The target was a HEPN domain-containing protein from Enterobacterales.

Target sequence: MTIESTDFLRSSEHCLLLDEEVGFRNAVSRAYYAMFHKAGETLESVPCADHNHHANLINYMQGRLGVPVEKISASRLKILAYDLRQMRQARNEADYRLSESKINANVAKEAILTAQHFFKRIS

Starting nanobody binder, numbered sequentially along the chain: DVQLVESGGGLVQPGGSLRLSCAASESIDSFFRMAWYRQGPGEQRELVAVISILGMRYYADSVKGRFTISRDNAKNMVYLLMSNLRPEDTAVYYCNRLDDDPWGQGTQVTVSS

Backbone model:
Amino acid sequence: MTIESTDFLRSSEHCLLLDEEVGFRNAVSRAYYAMFHKAGETLESVPCADHNHHANLINYMQGRLGVPVEKISASRLKILAYDLRQMRQARNEADYRLSESKINANVAKEAILTAQHFFKRIS
Amino acid sequence: DVQLVESGGGLVQPGGSLRLSCAASESIDSFFRMAWYRQGPGEQRELVAVISILGMRYYADSVKGRFTISRDNAKNMVYLLMSNLRPEDTAVYYCNRLDDDPWGQGTQVTVSS
Repeated sequence: MTIESTDFLRSSEHCLLLDEEVGFRNAVSRAYYAMFHKAGETLESVPCADHNHHANLINYMQGRLGVPVEKISASRLKILAYDLRQMRQARNEADYRLSESKINANVAKEAILTAQHFFKRIS
Repeated sequence: DVQLVESGGGLVQPGGSLRLSCAASESIDSFFRMAWYRQGPGEQRELVAVISILGMRYYADSVKGRFTISRDNAKNMVYLLMSNLRPEDTAVYYCNRLDDDPWGQGTQVTVSS
């Protein structure tokens, strides 16, 4: 059995339907992973890393690991890197800050919209 | 659709300051990002600044250190405080969420002696 980045987005949408905080948190988390994996599926020249694959991907997209060699312009990659980085921080809140979270249904919906937009812009 | 209305532009001398405002037609509390863009004469629209729902800010290299983006969720407002303005900052300034339609009319900033 094989899964793809779109499976994570579908999972995010299903988690939203729980209509409770843990569902909203999971929707944010799965939306981030959908974006992360979509970038991995789409970008051709991401350098190999021994660890911290998330930071490696973001650094590459930002041009910190040399000029990216991709079909997408460097300027668009920088904007997409920003979106990915801020969603990673939202994922960290959703997964690890178990109290006083600001994650609600509207935030979860916006996370899904952000992931959908990311899919369109990186393709 | 959320409507975004820009204001606060004007004519200013080099070295001057302006604060641009972006009024949203509905709550921005849950918007993951709000951004300012600008388009100079004969140029493509370019990203100027971004602020996330978590308060993380991004600035284009050309404005870093001179511009400050902020948001006031209670008032449904996003601001761009521009200081030490230069002639090359002359442009129509727009706010947007996801670099996507619809775009407002923008607000003109002109930096000239």

All structures and outcomes were computed rather than measured, with each effect judged by comparing predicted interfaces.

## Trial 1: F32W

The F32W variant was set against the starting design, which served as the first template, and its predicted binding was inferior. In the binder's CDR1, F32 lay against a largely nonpolar helical patch formed by target M87, A90, V107, E110 and A111. Tryptophan kept these contacts and reached target T114, while binder D100 met target H117. However, binder F31 lost its contact with target E110, suggesting that the larger ring displaced its neighbor.

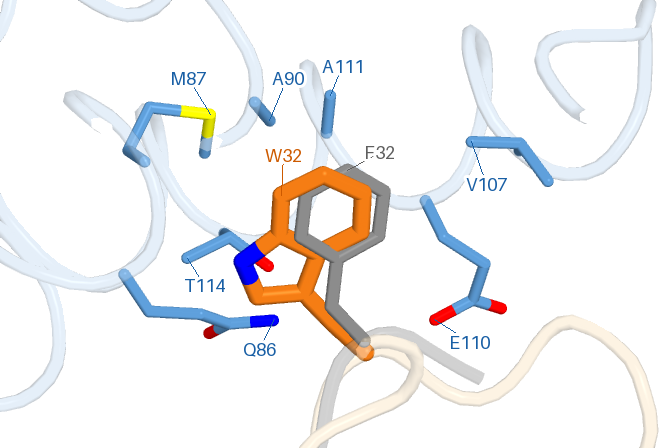
Binder edit F32W near target M87, A90, V107, E110, A111 and T114, with the old side chain gray, the new one orange and target residues blue. Only one of the repeated predictions is pictured each time, with dashes for its possible hydrogen bonds; the text counts only contacts that most of the models share.

## Trial 2: I51R

Variant I51R matched the template in predicted affinity. This CDR2 residue only grazed target Y82, whether as isoleucine or as arginine. The added charge found no partner on the target, which probably explained the indifference, and the edit was not kept.

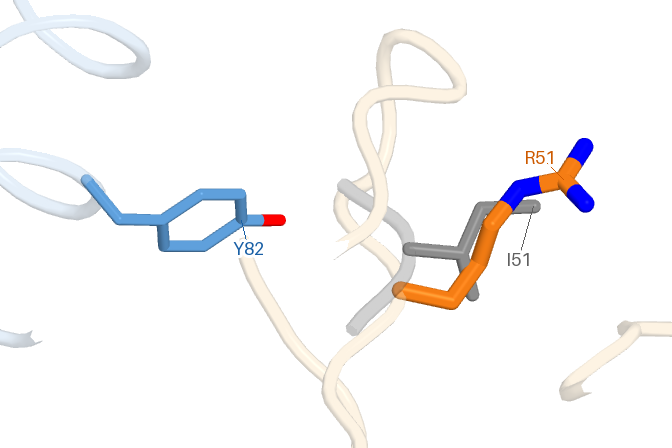
Binder edit I51R beside target Y82.

## Trial 3: S52D/Y58R

When S52D/Y58R was made in CDR2, predicted affinity fell sharply, and the binder could no longer be placed reliably. In the template, S52 made a backbone hydrogen bond to target Y82 and touched target Q86, while Y58 rested against the same tyrosine. Introducing charges into this uncharged contact may have been costly, but the effects of the two edits could not be separated.

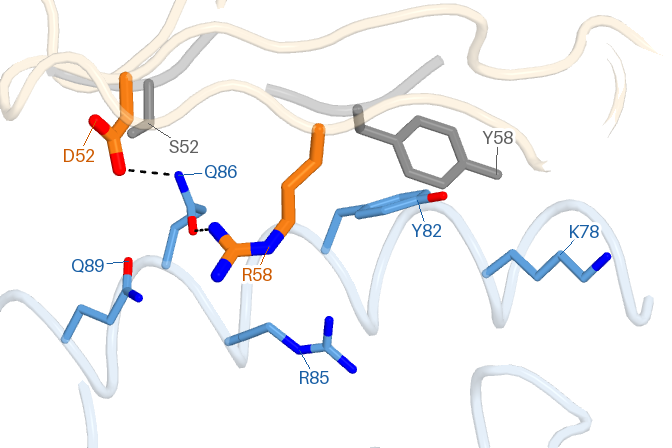
Binder edits S52D/Y58R with target K78, Y82, R85, Q86 and Q89.

## Trial 4: S52G/L54V

Compared with the template, the S52G/L54V variant was predicted to bind far more weakly, again without a trustworthy pose. Glycine removed the side chain that lay against target Q86 and could have loosened CDR2. Valine shortened the side chain that reached target Q89. Both far weaker variants so far had replaced binder S52, which suggested that the serine mattered, although neither tested it alone.

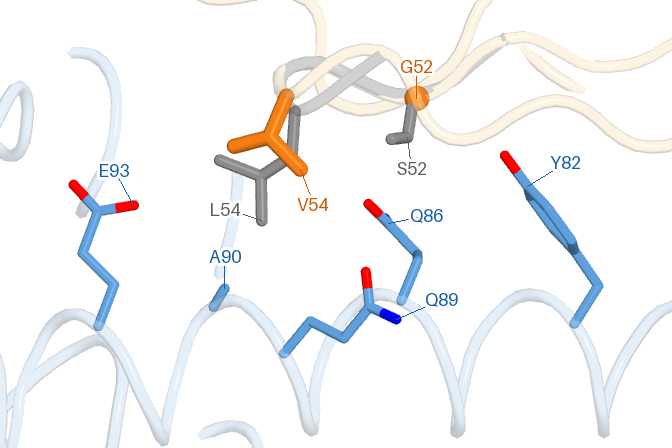
Binder edits S52G/L54V laid onto the template's pose, with target Y82, Q86, Q89, A90 and E93.

## Trial 5: S30R

Variant S30R had lower predicted affinity than the template. In CDR1, the small S30 sat against target N106 and V107, whereas arginine retained only N106. Binder F31 also lost target E110, and binder S52 lost its backbone hydrogen bond to target Y82. The long, charged side chain seemed to fit poorly enough to disturb contacts beyond its own loop.

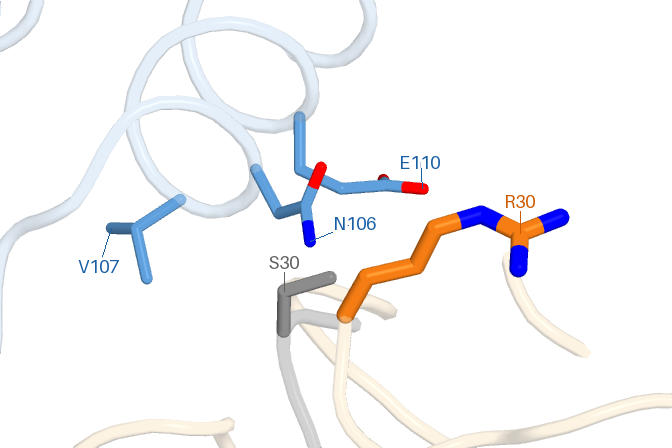
Binder edit S30R with target N106, V107 and E110.

## Trial 6: L54F

With L54F, the binder's predicted affinity climbed. Leucine at this CDR2 position had touched target Q89, and phenylalanine extended the contact to the adjacent A90. Elsewhere, binder D100 came against target H117. A broad, flat ring probably covered this stretch of helix more fully than the branched leucine did. The variant became the template.

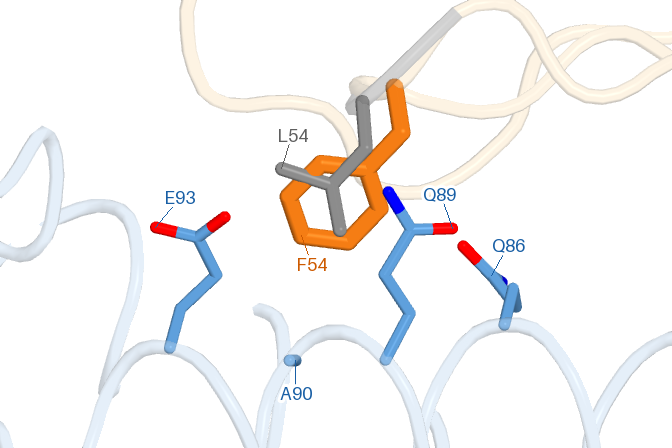
Binder edit L54F with target Q86, Q89, A90 and E93.

## Trial 7: F32L/L98N

The F32L/L98N variant was set against the new template, and its modelled binding proved inferior. L32 still touched target V107, E110 and A111 but no longer reached M87 or A90. In CDR3, N98 remained against target H117, now offering a polar amide in place of a hydrocarbon. New contacts from binder I53 to target K102, including a backbone hydrogen bond, and from binder F54 to target E93 did not compensate. Reduced nonpolar coverage at either edited site could have been responsible.

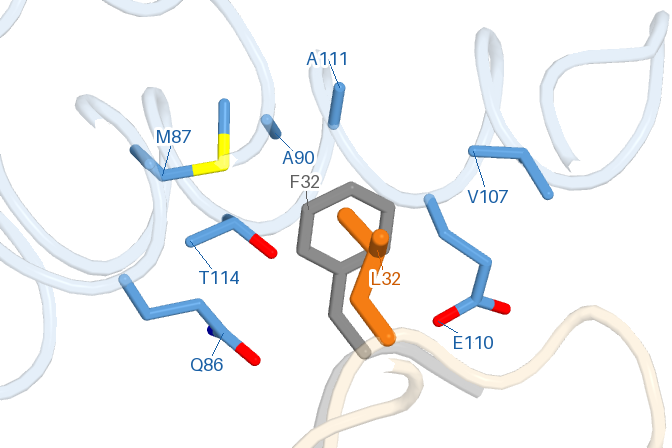
The F32L edit of the binder with target M87, A90, V107, E110 and A111.

## Trial 8: F31H/F32T

Variant F31H/F32T showed a large drop in predicted affinity, and its position on the target became uncertain. The template's F31 had leaned on target E110, while F32 covered the patch around target M87, V107 and A111. Exchanging both rings for smaller, more polar side chains probably stripped CDR1 of its hydrophobic hold, though the share of each edit was unknown.

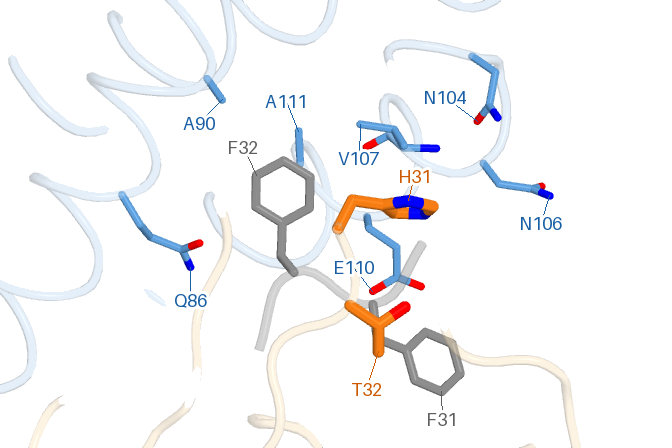
Binder edits F31H/F32T laid onto the template's pose, with target A90, N106, V107, E110 and A111.

## Trial 9: S30T

When S30T was made, predicted affinity slipped. Threonine kept the hydroxyl group and touched target N106 and V107 just as serine had, so the contacts did not explain the loss. Together with S30R, the result hinted that this position had little tolerance for anything larger than serine.

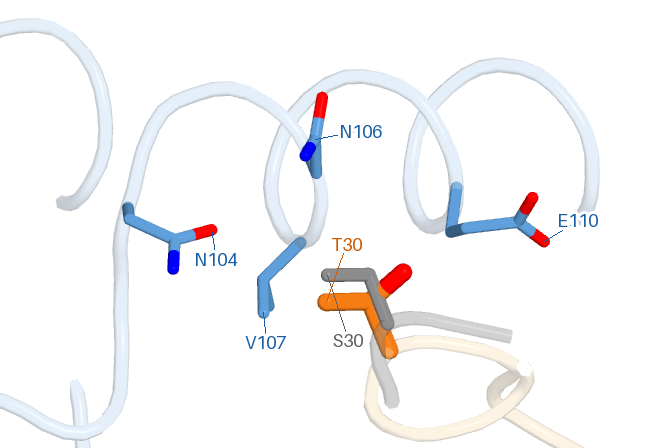
Binder edit S30T with target N104, N106, V107 and E110.

## Trial 10: L98F

Set against the template, the L98F variant was predicted to be the superior binder. In CDR3, leucine had touched only target H117, while phenylalanine spread across L113, T114 and H117. Binder F32 also gained contact with target Q86. These neighbors of H117 lay on the same helical face and offered nonpolar surface that the larger ring was probably better able to bury. L98F joined L54F in the template.

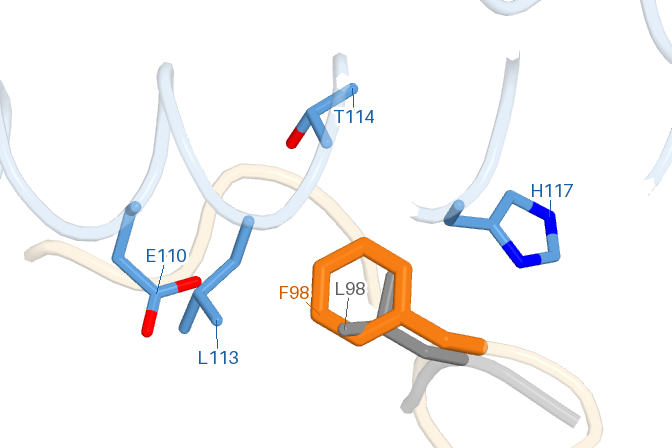
Binder edit L98F with target E110, L113, T114 and H117.

## Trial 11: V50L/R97K

Variant V50L/R97K raised predicted affinity above that of the template. Both edited positions kept their partners: L50 in CDR2 lay against target Y82, and K97 in CDR3 preserved the salt bridge to target E110. Around them, binder S52 gained contact with target Y82 and a hydrogen bond to Q86, and binder D99 formed a hydrogen bond to target H117, although binder F32 lost Q86. The interface appeared to have settled more closely, and both edits were carried forward without either yet earning the credit.

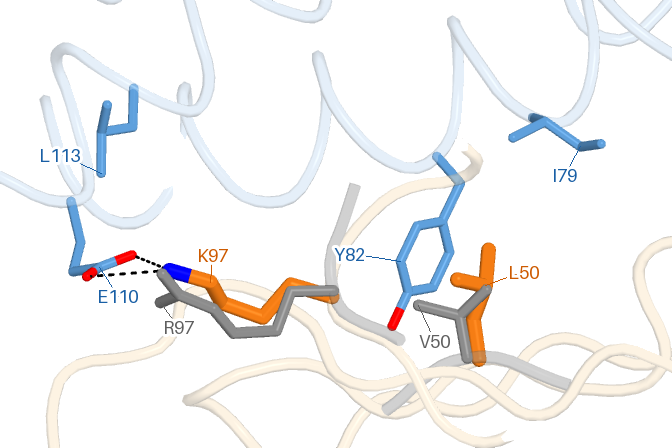
Binder edits V50L/R97K with target I79, Y82, E110 and L113.

## Trial 12: L50V

When L50V restored the original valine, leaving K97 in place, predicted affinity declined. Valine still touched target Y82, but binder S52 lost its newly gained contact with that residue. This reversal isolated a contribution from leucine, whose extra length may have helped seat CDR2 around the tyrosine ring. It did not establish whether R97K helped as well. The template kept L50.

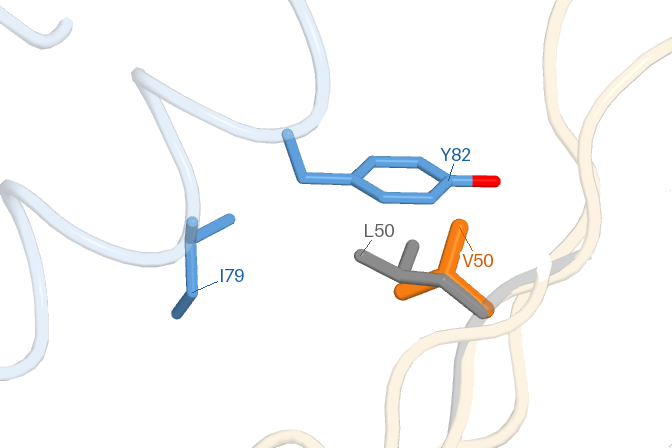
Binder edit L50V with target I79 and Y82.

## Trial 13: S30D

The S30D variant was compared with the template, and its computed binding was weaker. Aspartate remained against target N106 and V107, but binder S52 again lost its close contact with target Y82. A negative charge near target E110 might have been unwelcome. Since positive and neutral replacements had also fared worse, however, a preference for serine's small size was the simpler inference.

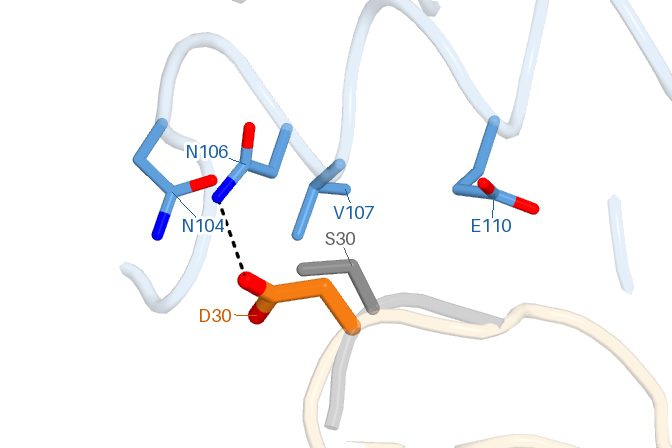
Binder edit S30D with target N104, N106, V107 and E110.

## Trial 14: F32L/F54Y

Variant F32L/F54Y was about level with the template in predicted affinity. L32 retained target E110 and A111 but gave up M87, A90 and V107. Y54 kept target Q89 and A90 and reached E93 with a new hydrogen bond, an interaction open to tyrosine's hydroxyl but not to phenylalanine. Binder S52 lost its close contact with target Y82 and its hydrogen bond to Q86. A gain at position 54 may have offset these losses, but F54Y was not tested alone. Neither edit was kept.

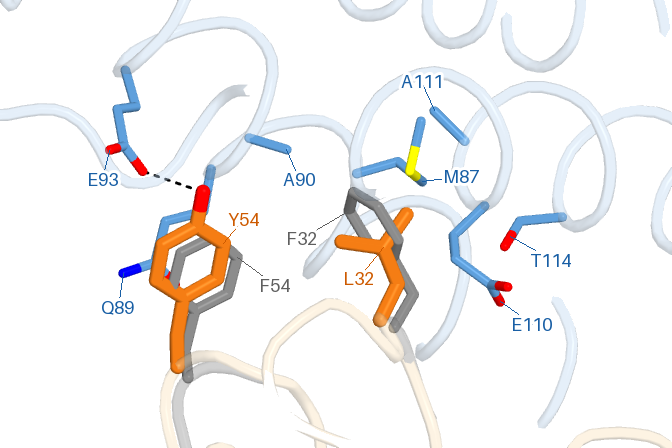
Binder edits F32L/F54Y with target M87, Q89, A90, E93, E110 and A111.

## Trial 15: M56H

With M56H, predicted affinity was essentially preserved. Histidine at this CDR2 position kept the backbone hydrogen bond to target Y82 and the contact with Q86. It gave up methionine's packing against Y82 and formed a hydrogen bond to target Q89 instead. The nonpolar and polar contacts appeared to be of similar worth, and the template retained methionine.

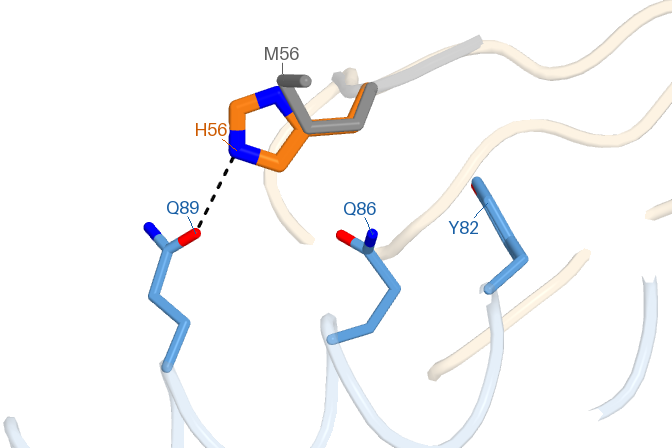
Binder edit M56H with target Y82, Q86 and Q89.

## Trial 16: F31S

The F31S variant was set against the template, and its predicted binding was inferior. Phenylalanine had rested on target E110, which serine scarcely reached. Glutamate carries nonpolar carbons beneath its charged tip, and the ring probably drew its benefit from covering them. This single edit showed that binder F31 contributed in its own right.

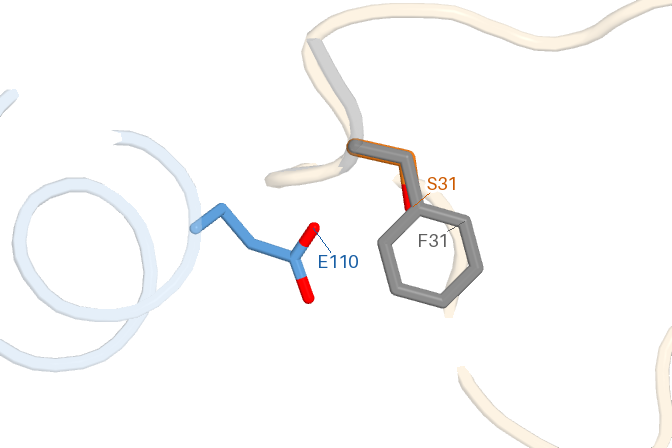
Binder edit F31S beside target E110.

## What the predictions favored

The best design came from trial 11 and carried V50L/L54F/R97K/L98F. It was predicted to bind far better than the starting nanobody, with a confidently modelled interface.

Final binder sequence: DVQLVESGGGLVQPGGSLRLSCAASESIDSFFRMAWYRQGPGEQRELVALISIFGMRYYADSVKGRFTISRDNAKNMVYLLMSNLRPEDTAVYYCNKFDDDPWGQGTQVTVSS

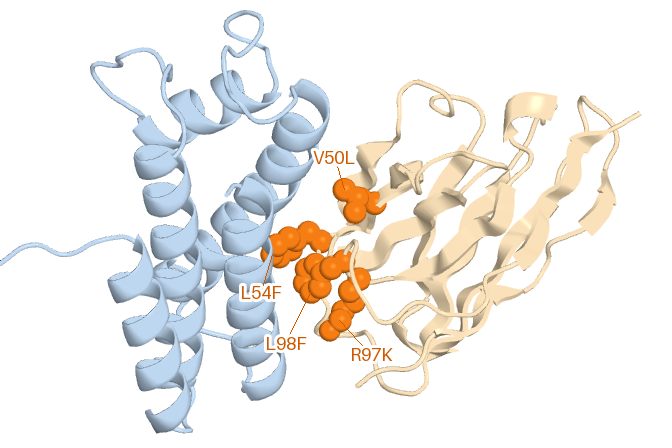
The whole final complex, with the target pale blue, the binder pale orange and the side chains that differ from the start shown as orange spheres.

The predictions favored broad nonpolar side chains laid across the target's helices. Binder F54 covered target Q89 and A90, binder F98 covered target L113, T114 and H117, and binder F31 lay on target E110. Binder F32 occupied the patch around target M87, V107 and A111, where tryptophan fared worse and leucine held level only alongside F54Y. Target Y82 was the center of the CDR2 contact, surrounded by binder L50, S52, M56 and Y58, with leucine preferred over valine at position 50.

Charge pairs completed the modelled interface: binder R33 with target D83, K97 with target E110, D99 with target R121 and D100 with target K120. Of these binder positions only 97 was varied, and both arginine and lysine made the bridge. Positions 51 and 56 accepted the replacements tried without benefit.

The predictions argued against enlarging binder S30, against trading the CDR1 rings for small polar residues, and against the paired CDR2 edits that removed S52. They favored keeping those serines and rings while extending aromatic coverage at positions 54 and 98.